# Editing a nanobody against N5-carboxyaminoimidazole ribonucleotide mutase

The target is N5-carboxyaminoimidazole ribonucleotide mutase from Candidatus Gottesmanbacteria.

Target sequence: MIVIIAGSERDAETYKEIARNLEKFLVPFKVHIASAHKTPEYLLKILDSYEKKQKPLIYICVAGRSNALGGFVDAHTVYPVINCPPKSAAFAGLDILSSLRMPSGIAALTVLEADQASLAAVKMLALQNKRLKNKIVTFQNQMKKEVLKINQ

Starting nanobody, numbered sequentially along the chain: QVQLQESGGGLVQAGGSLRLSCAASGQTFGIPVMGWFRQAPGKEREFVALIMSYSGLTYYADSVQGRFTISRDNAETTVYLQMNSLKPEDTAVYYCAASTISELVPDSEDLYWGQGTQVTVSS

Computed backbone of the complex, before any changes:
Amino acid sequence: MIVIIAGSERDAETYKEIARNLEKFLVPFKVHIASAHKTPEYLLKILDSYEKKQKPLIYICVAGRSNALGGFVDAHTVYPVINCPPKSAAFAGLDILSSLRMPSGIAALTVLEADQASLAAVKMLALQNKRLKNKIVTFQNQMKKEVLKINQ
Amino acid sequence: QVQLQESGGGLVQAGGSLRLSCAASGQTFGIPVMGWFRQAPGKEREFVALIMSYSGLTYYADSVQGRFTISRDNAETTVYLQMNSLKPEDTAVYYCAASTISELVPDSEDLYWGQGTQVTVSS
Repeated sequence: MIVIIAGSERDAETYKEIARNLEKFLVPFKVHIASAHKTPEYLLKILDSYEKKQKPLIYICVAGRSNALGGFVDAHTVYPVINCPPKSAAFAGLDILSSLRMPSGIAALTVLEADQASLAAVKMLALQNKRLKNKIVTFQNQMKKEVLKINQ
Repeated sequence: QVQLQESGGGLVQAGGSLRLSCAASGQTFGIPVMGWFRQAPGKEREFVALIMSYSGLTYYADSVQGRFTISRDNAETTVYLQMNSLKPEDTAVYYCAASTISELVPDSEDLYWGQGTQVTVSS
């Protein structure tokens, strides 16, 4: 299962694109809006609800600028966390460092493109899911066909 | 937490058409899939159609493929089932379903049902 957490409704372009790509893989997911800075207690309530279930899951966190979300979530779960910050020209693009420069002991990953963040999460789930592994193989074979077709 | 209200059922002649509507209310944020099921008397509830909220992908049961079309409004609060070329075999109670997870699994705790609307197709 994949849990998408976006810091704001303003991140809709990014988190909707992530969700759209997960639907193509037929992967179960949920979407939440919660801010690590503005609504930390609500964010913890969401995380506690998933951690209690003790089922394999991946978090995808969508927040930009001074991004606290991915690191906050990573500190409160044993499951993988992927940052997918919205595209931004803020601070000449240097705001991306807040998603890359994690403190010691924090293992949040960063994937910049929404479709690639979805695929990364699907690949992590596929380590223990043969159905998803087969879907990834099909997806990769289709990409190969499309490239080779250009040479025709 | 999610309430679903169907409308548009009724009596129709074989070969006719009906359009069902399902309005979602309550905690509708993030609903990834909505769809329709039907139950004829003495039969199990069966899948009819679904629409995925983010991609707009649609899926149909073989028995309705090419005759029924599922769609949603731009606000994504109402889902429609256009039923064309109706047959007496389509007679059933039609239930709207919504899931807070991207699957329509009938016994799931994430699944919400409407009250149902009767469709009767006379020969």

Every structure and outcome here is a computed prediction, with no binding measurement behind it.

## 1. M52F

M52F, in the binder's CDR2, comes out ahead of the starting design in the prediction and becomes the baseline. The methionine packs against target E23, in a helix, and target L26, in the loop that follows. Phenylalanine touches the same residues, so the gain probably lies in the fit: a flat, rigid ring can cover the leucine and the aliphatic part of the glutamate while giving up less flexibility.

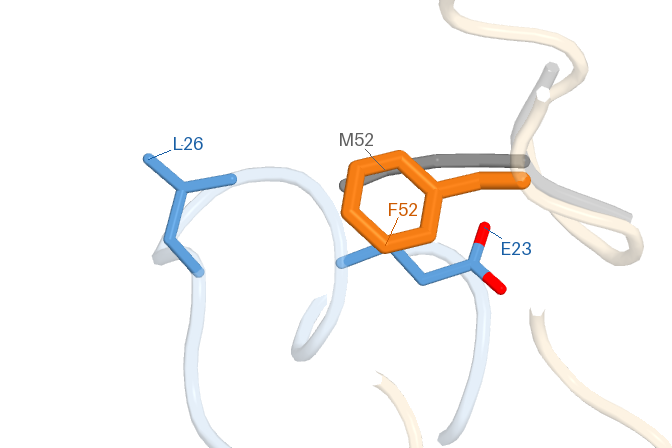
M52F beside target E23 and L26, with the old side chain in gray, the new one in orange and target residues in blue. Dashes in these pictures mark polar contacts in a single prediction; only those that persist from model to model count as bonds in the text.

## 2. S102M

With S102M in CDR3, the design falls behind in the prediction, so serine stays. Binder S102 hydrogen-bonds to the backbone of target V27 and F29, and its own backbone pairs with that of target F29. Methionine packs more widely, against target E23 and L26 through F29, but those hydrogen bonds disappear and binder I101 loses target P28. Binder S53 gains a backbone hydrogen bond to target E23. Extra packing seems a poor trade for a small hydroxyl that satisfies exposed backbone.

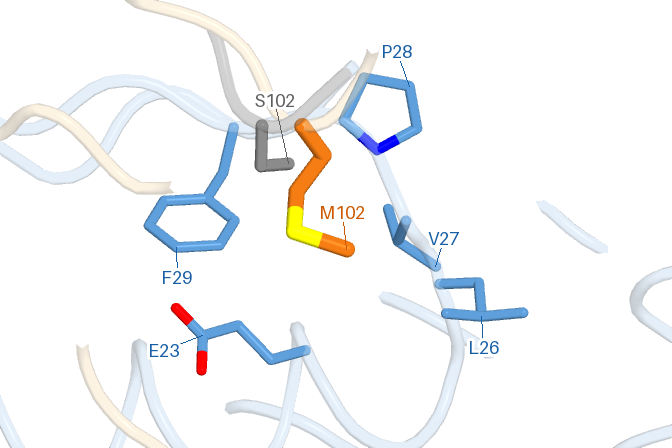
S102M with target E23, L26, V27, P28 and F29.

## 3. D110W

D110W, also in CDR3, lands far behind the baseline in the prediction and is dropped. The aspartate forms a salt bridge with target K30, on a strand, whereas tryptophan finds no steady partner. Binder S102 also loses its hydrogen bonds to target F29, although binder S53 again picks up target E23. The charge pair may help hold CDR3 against the strand.

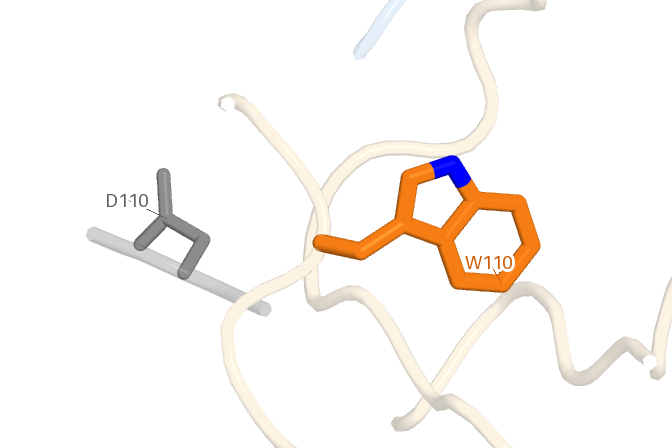
D110W, with the old binder laid onto the new pose and no target residue near enough to draw.

## 4. F52G

The prediction puts F52G far behind, and phenylalanine is kept. Glycine only grazes target E23 and leaves target L26 altogether, while binder S53 gains its backbone bond to E23. Removing the side chain probably opens a gap and may also make CDR2 floppier.

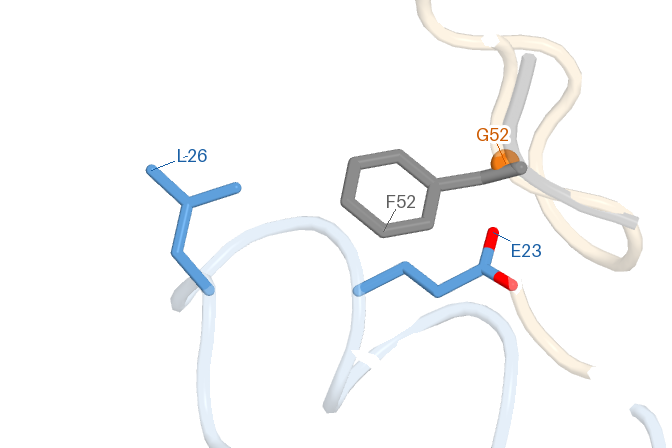
F52G beside target E23 and L26.

## 5. Y54R

Y54R in CDR2 comes out behind in the prediction, leaving the baseline unchanged. The tyrosine lies against target K16, A19, R20 and E23 on the helix and reaches target F29 on the strand. Arginine keeps the helix contacts and the backbone hydrogen bond to E23, but misses F29 and brings a positive charge close to K16. The binder's own F29 also loses target Y15. Charge repulsion and lost aromatic packing could both contribute.

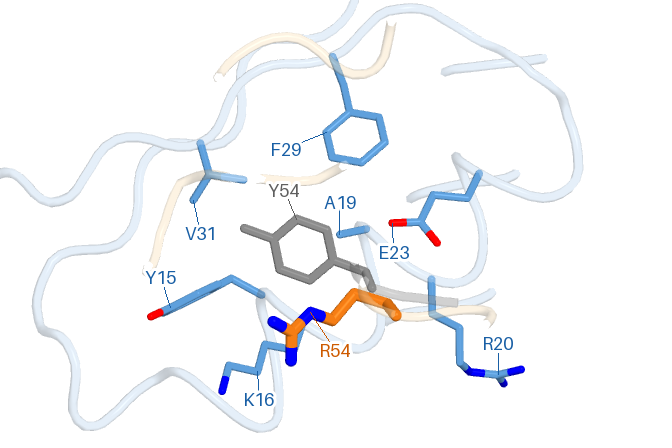
Y54R among target Y15, K16, A19, R20, E23, F29 and V31.

## 6. F29L/S53Y

F29L/S53Y, spanning CDR1 and CDR2, comes out about level with the baseline in the prediction and is not carried forward. Binder F29 packs against target Y15, V31 and I33, while leucine keeps only V31. Tyrosine at binder position 53 merely brushes target K16 and E23, much as serine brushes E23. Binder P32 also loses target F29. Either the lost packing matters little or the edits offset each other.

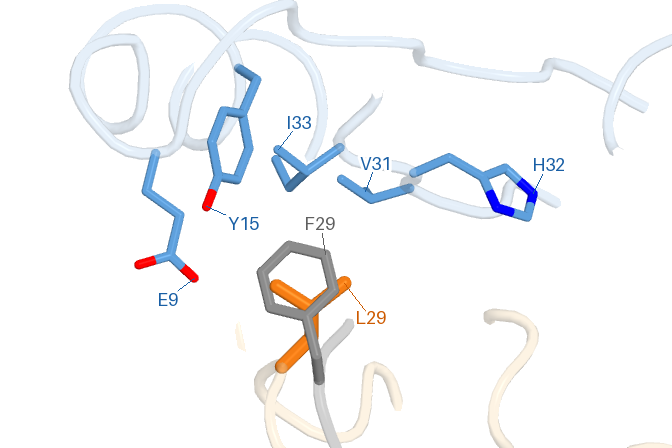
F29L with target E9, Y15, V31, H32 and I33.

## 7. D110V

D110V trails the baseline in the prediction, so aspartate remains. Valine cannot form the salt bridge to target K30 and makes no lasting contact of its own. The pose shifts: binder L57 leaves target K24, binder I101 leaves target M1, and binder S102 loses its hydrogen bond to target V27. Since both a small and a large nonpolar residue fall behind here, the missing charge is the likely common cause.

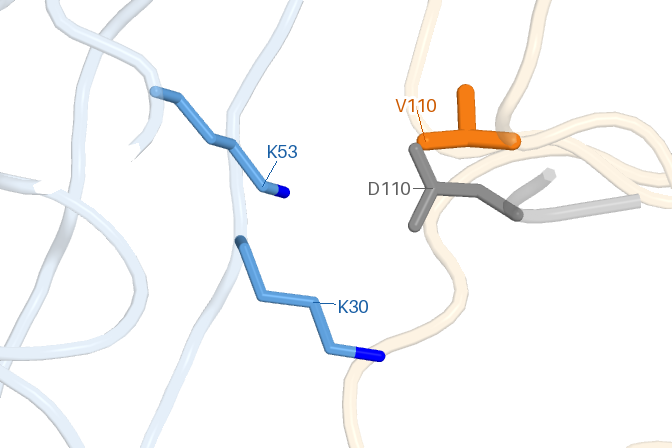
D110V with target K30 and K53.

## 8. F52N/Y59M

The CDR2 pair F52N/Y59M finishes roughly even in the prediction, and the baseline stands. Asparagine still packs against target E23, but neither new residue holds target L26, which both aromatic rings touch in the baseline. Binder L57 also loses target K24. The contacts do not explain why this costs so little. They do caution against treating a ring at position 52, or coverage of L26, as essential.

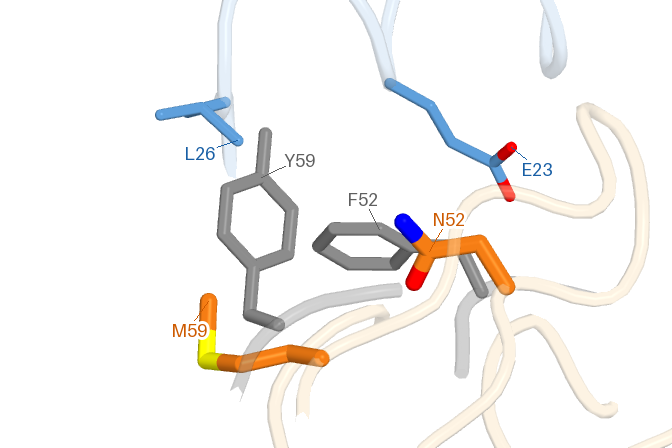
F52N/Y59M near target E23 and L26.

## 9. S55K

S55K in CDR2 comes out far behind in the prediction and is discarded. The serine packs against target E23 and hydrogen-bonds to it through both side chain and backbone. With lysine, the complex has no reliably predicted arrangement, so new contacts cannot be read. A lysine might look like a natural partner for glutamate, but it may be too long for this close approach, and target R20 and K24 put positive charges nearby.

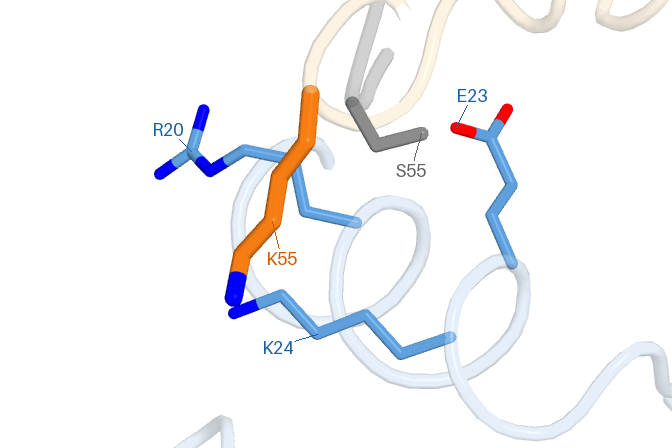
S55K laid onto the earlier design's pose, with target R20, E23 and K24.

## 10. F52L/I101A

For F52L/I101A, the prediction places the design behind, and neither edit is kept. Leucine retains target E23 but loses L26. In CDR3, binder I101 packs against target M1, P28 and K30, whereas alanine only skims target F29 and K30. Both edits remove nonpolar surface, and the cost cannot be assigned to either alone.

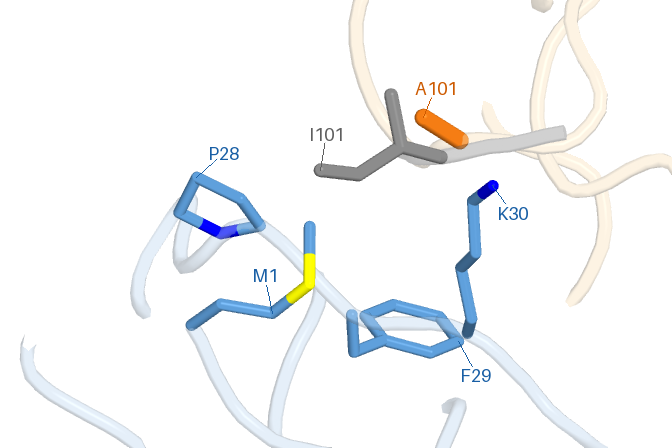
I101A with target M1, P28, F29 and K30.

## 11. P32A

P32A in CDR1 moves ahead in the prediction and joins F52 in the new baseline. Alanine packs against target F29 just as proline does, while binder F29 loses target Y15 and V31. These contacts do not account for the gain. One possibility is that removing proline's backbone constraint lets the loop settle more comfortably.

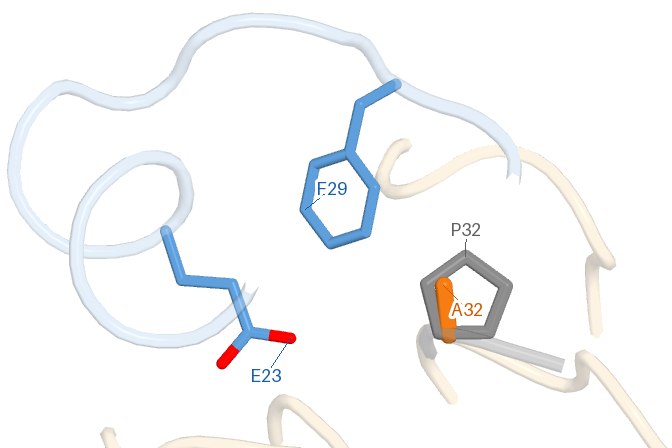
P32A beside target E23 and F29.

## 12. I101N

I101N comes out behind the new baseline in the prediction, so isoleucine stays. In this baseline it packs against target M1 and K30, and asparagine keeps only K30. The hydrogen bond from binder T100 to target K30 also goes, along with the backbone pairing between binder S102 and target F29. Taken with the alanine-containing design, this suggests that a sizeable hydrophobic side chain helps seat CDR3.

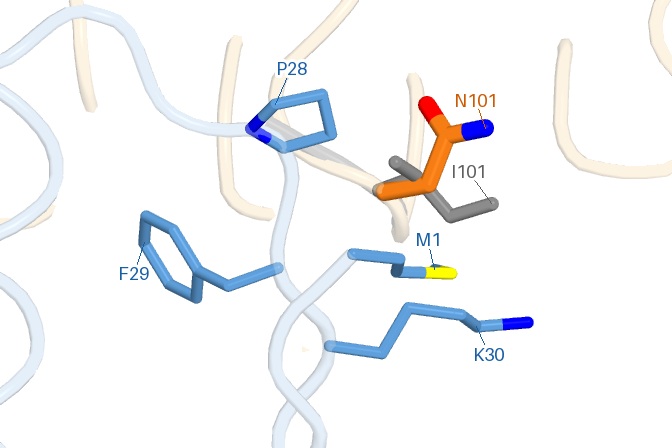
I101N with target M1, P28, F29 and K30.

## 13. Y54K

Y54K ends up far behind in the prediction, and tyrosine is retained. Lysine still lies along target K16, A19, R20 and E23, and adds a backbone hydrogen bond to R20. However, it loses the ring's contacts with target F29 and V31, and binder T100 loses its bond to target K30. Like arginine, it reaches the helix but misses the strand, which suggests that this site prefers an uncharged ring spanning both.

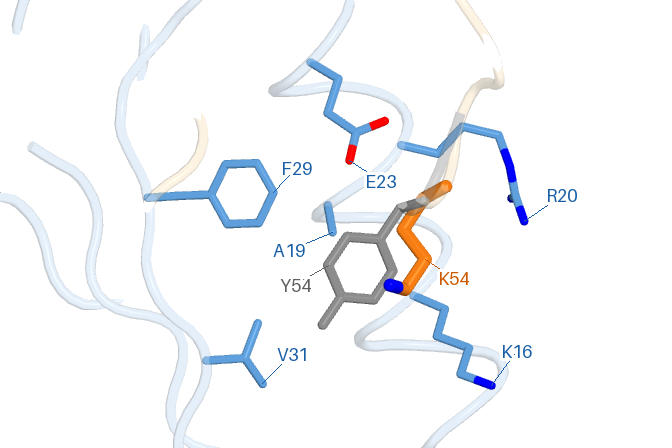
Y54K among target K16, A19, R20, E23, F29 and V31.

## 14. A32M/M34R

Together, the CDR1 edits A32M/M34R come out ahead in the prediction, and both enter the baseline. Where alanine touches only target F29, methionine extends along the strand to K30 and V31. Binder position 34 has no steady target contact before or after. Binder S53 gains the backbone bond to target E23, while binder T100 loses its bond to target K30. The wider packing is a plausible explanation, but R34 could act indirectly, and no design separates the edits.

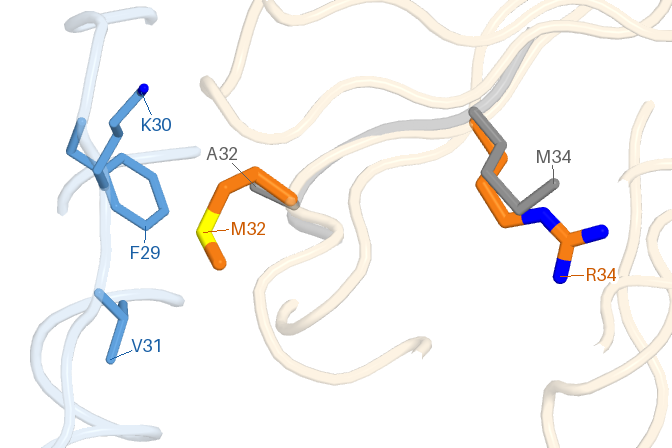
A32M/M34R with target F29, K30 and V31.

## 15. M32W

M32W drops far behind in the prediction, so methionine stays. Tryptophan keeps target F29 and V31 but loses K30. CDR2 suffers too: binder S53 loses its bond to target E23, binder Y54 leaves target F29, and binder S55 leaves target R20. The bulky, rigid ring probably crowds a space that accommodates alanine or a flexible methionine.

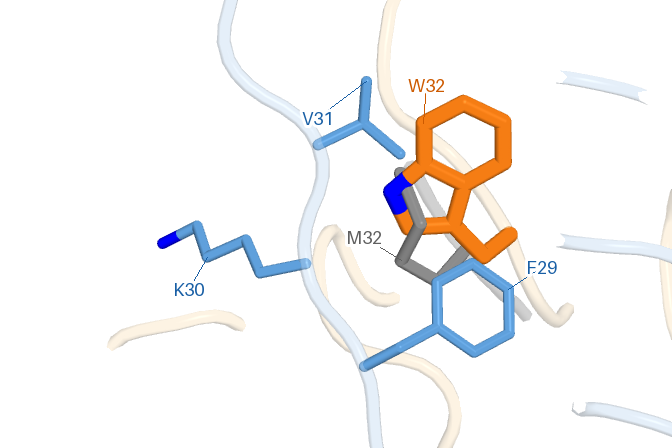
M32W with target F29, K30 and V31.

## The best design and what this target wants

The best design is design 14, carrying P32M/M34R/M52F relative to the start. It comes out far ahead of the starting nanobody in the prediction, with a confidently modelled interface.

Final sequence: QVQLQESGGGLVQAGGSLRLSCAASGQTFGIMVRGWFRQAPGKEREFVALIFSYSGLTYYADSVQGRFTISRDNAETTVYLQMNSLKPEDTAVYYCAASTISELVPDSEDLYWGQGTQVTVSS

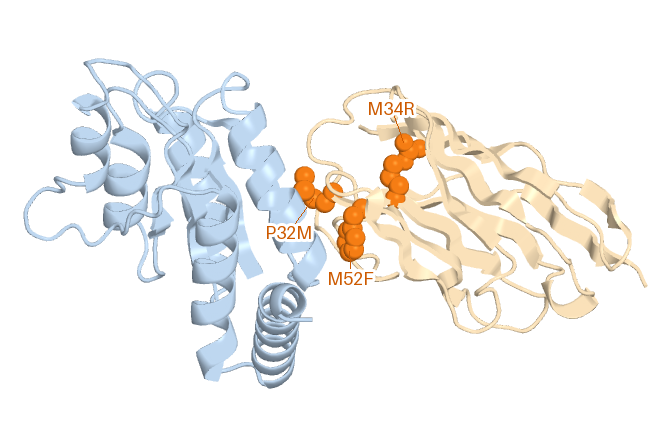
The final complex, with the target in pale blue, the binder in pale orange and the side chains that differ from the start as orange spheres.

Against the target helix, the predictions favor an uncharged aromatic at binder position 54, spanning target K16 to E23 and reaching target F29. They also favor a small hydrogen-bonding serine at 55, facing target E23. Phenylalanine is the best-supported choice at 52, over target E23 and L26, though asparagine holds level when paired with Y59M.

Along the target's loop and strand, they favor binder S102 bonding to the backbone of target V27 and F29, a hydrophobic I101 against target M1, P28 and K30, and an acidic D110 paired with target K30. Binder position 32 does best with methionine lying along target F29 to V31, a result seen only together with R34.

The predictions disfavor positive charge at binder positions 54 and 55, glycine at 52, tryptophan at 32, a small polar residue at 101, and nonpolar replacements at 102 or 110. Touching more of the target is not enough, as S102M shows: added packing appears to help only when the existing hydrogen bonds to the target backbone and the charge pair survive.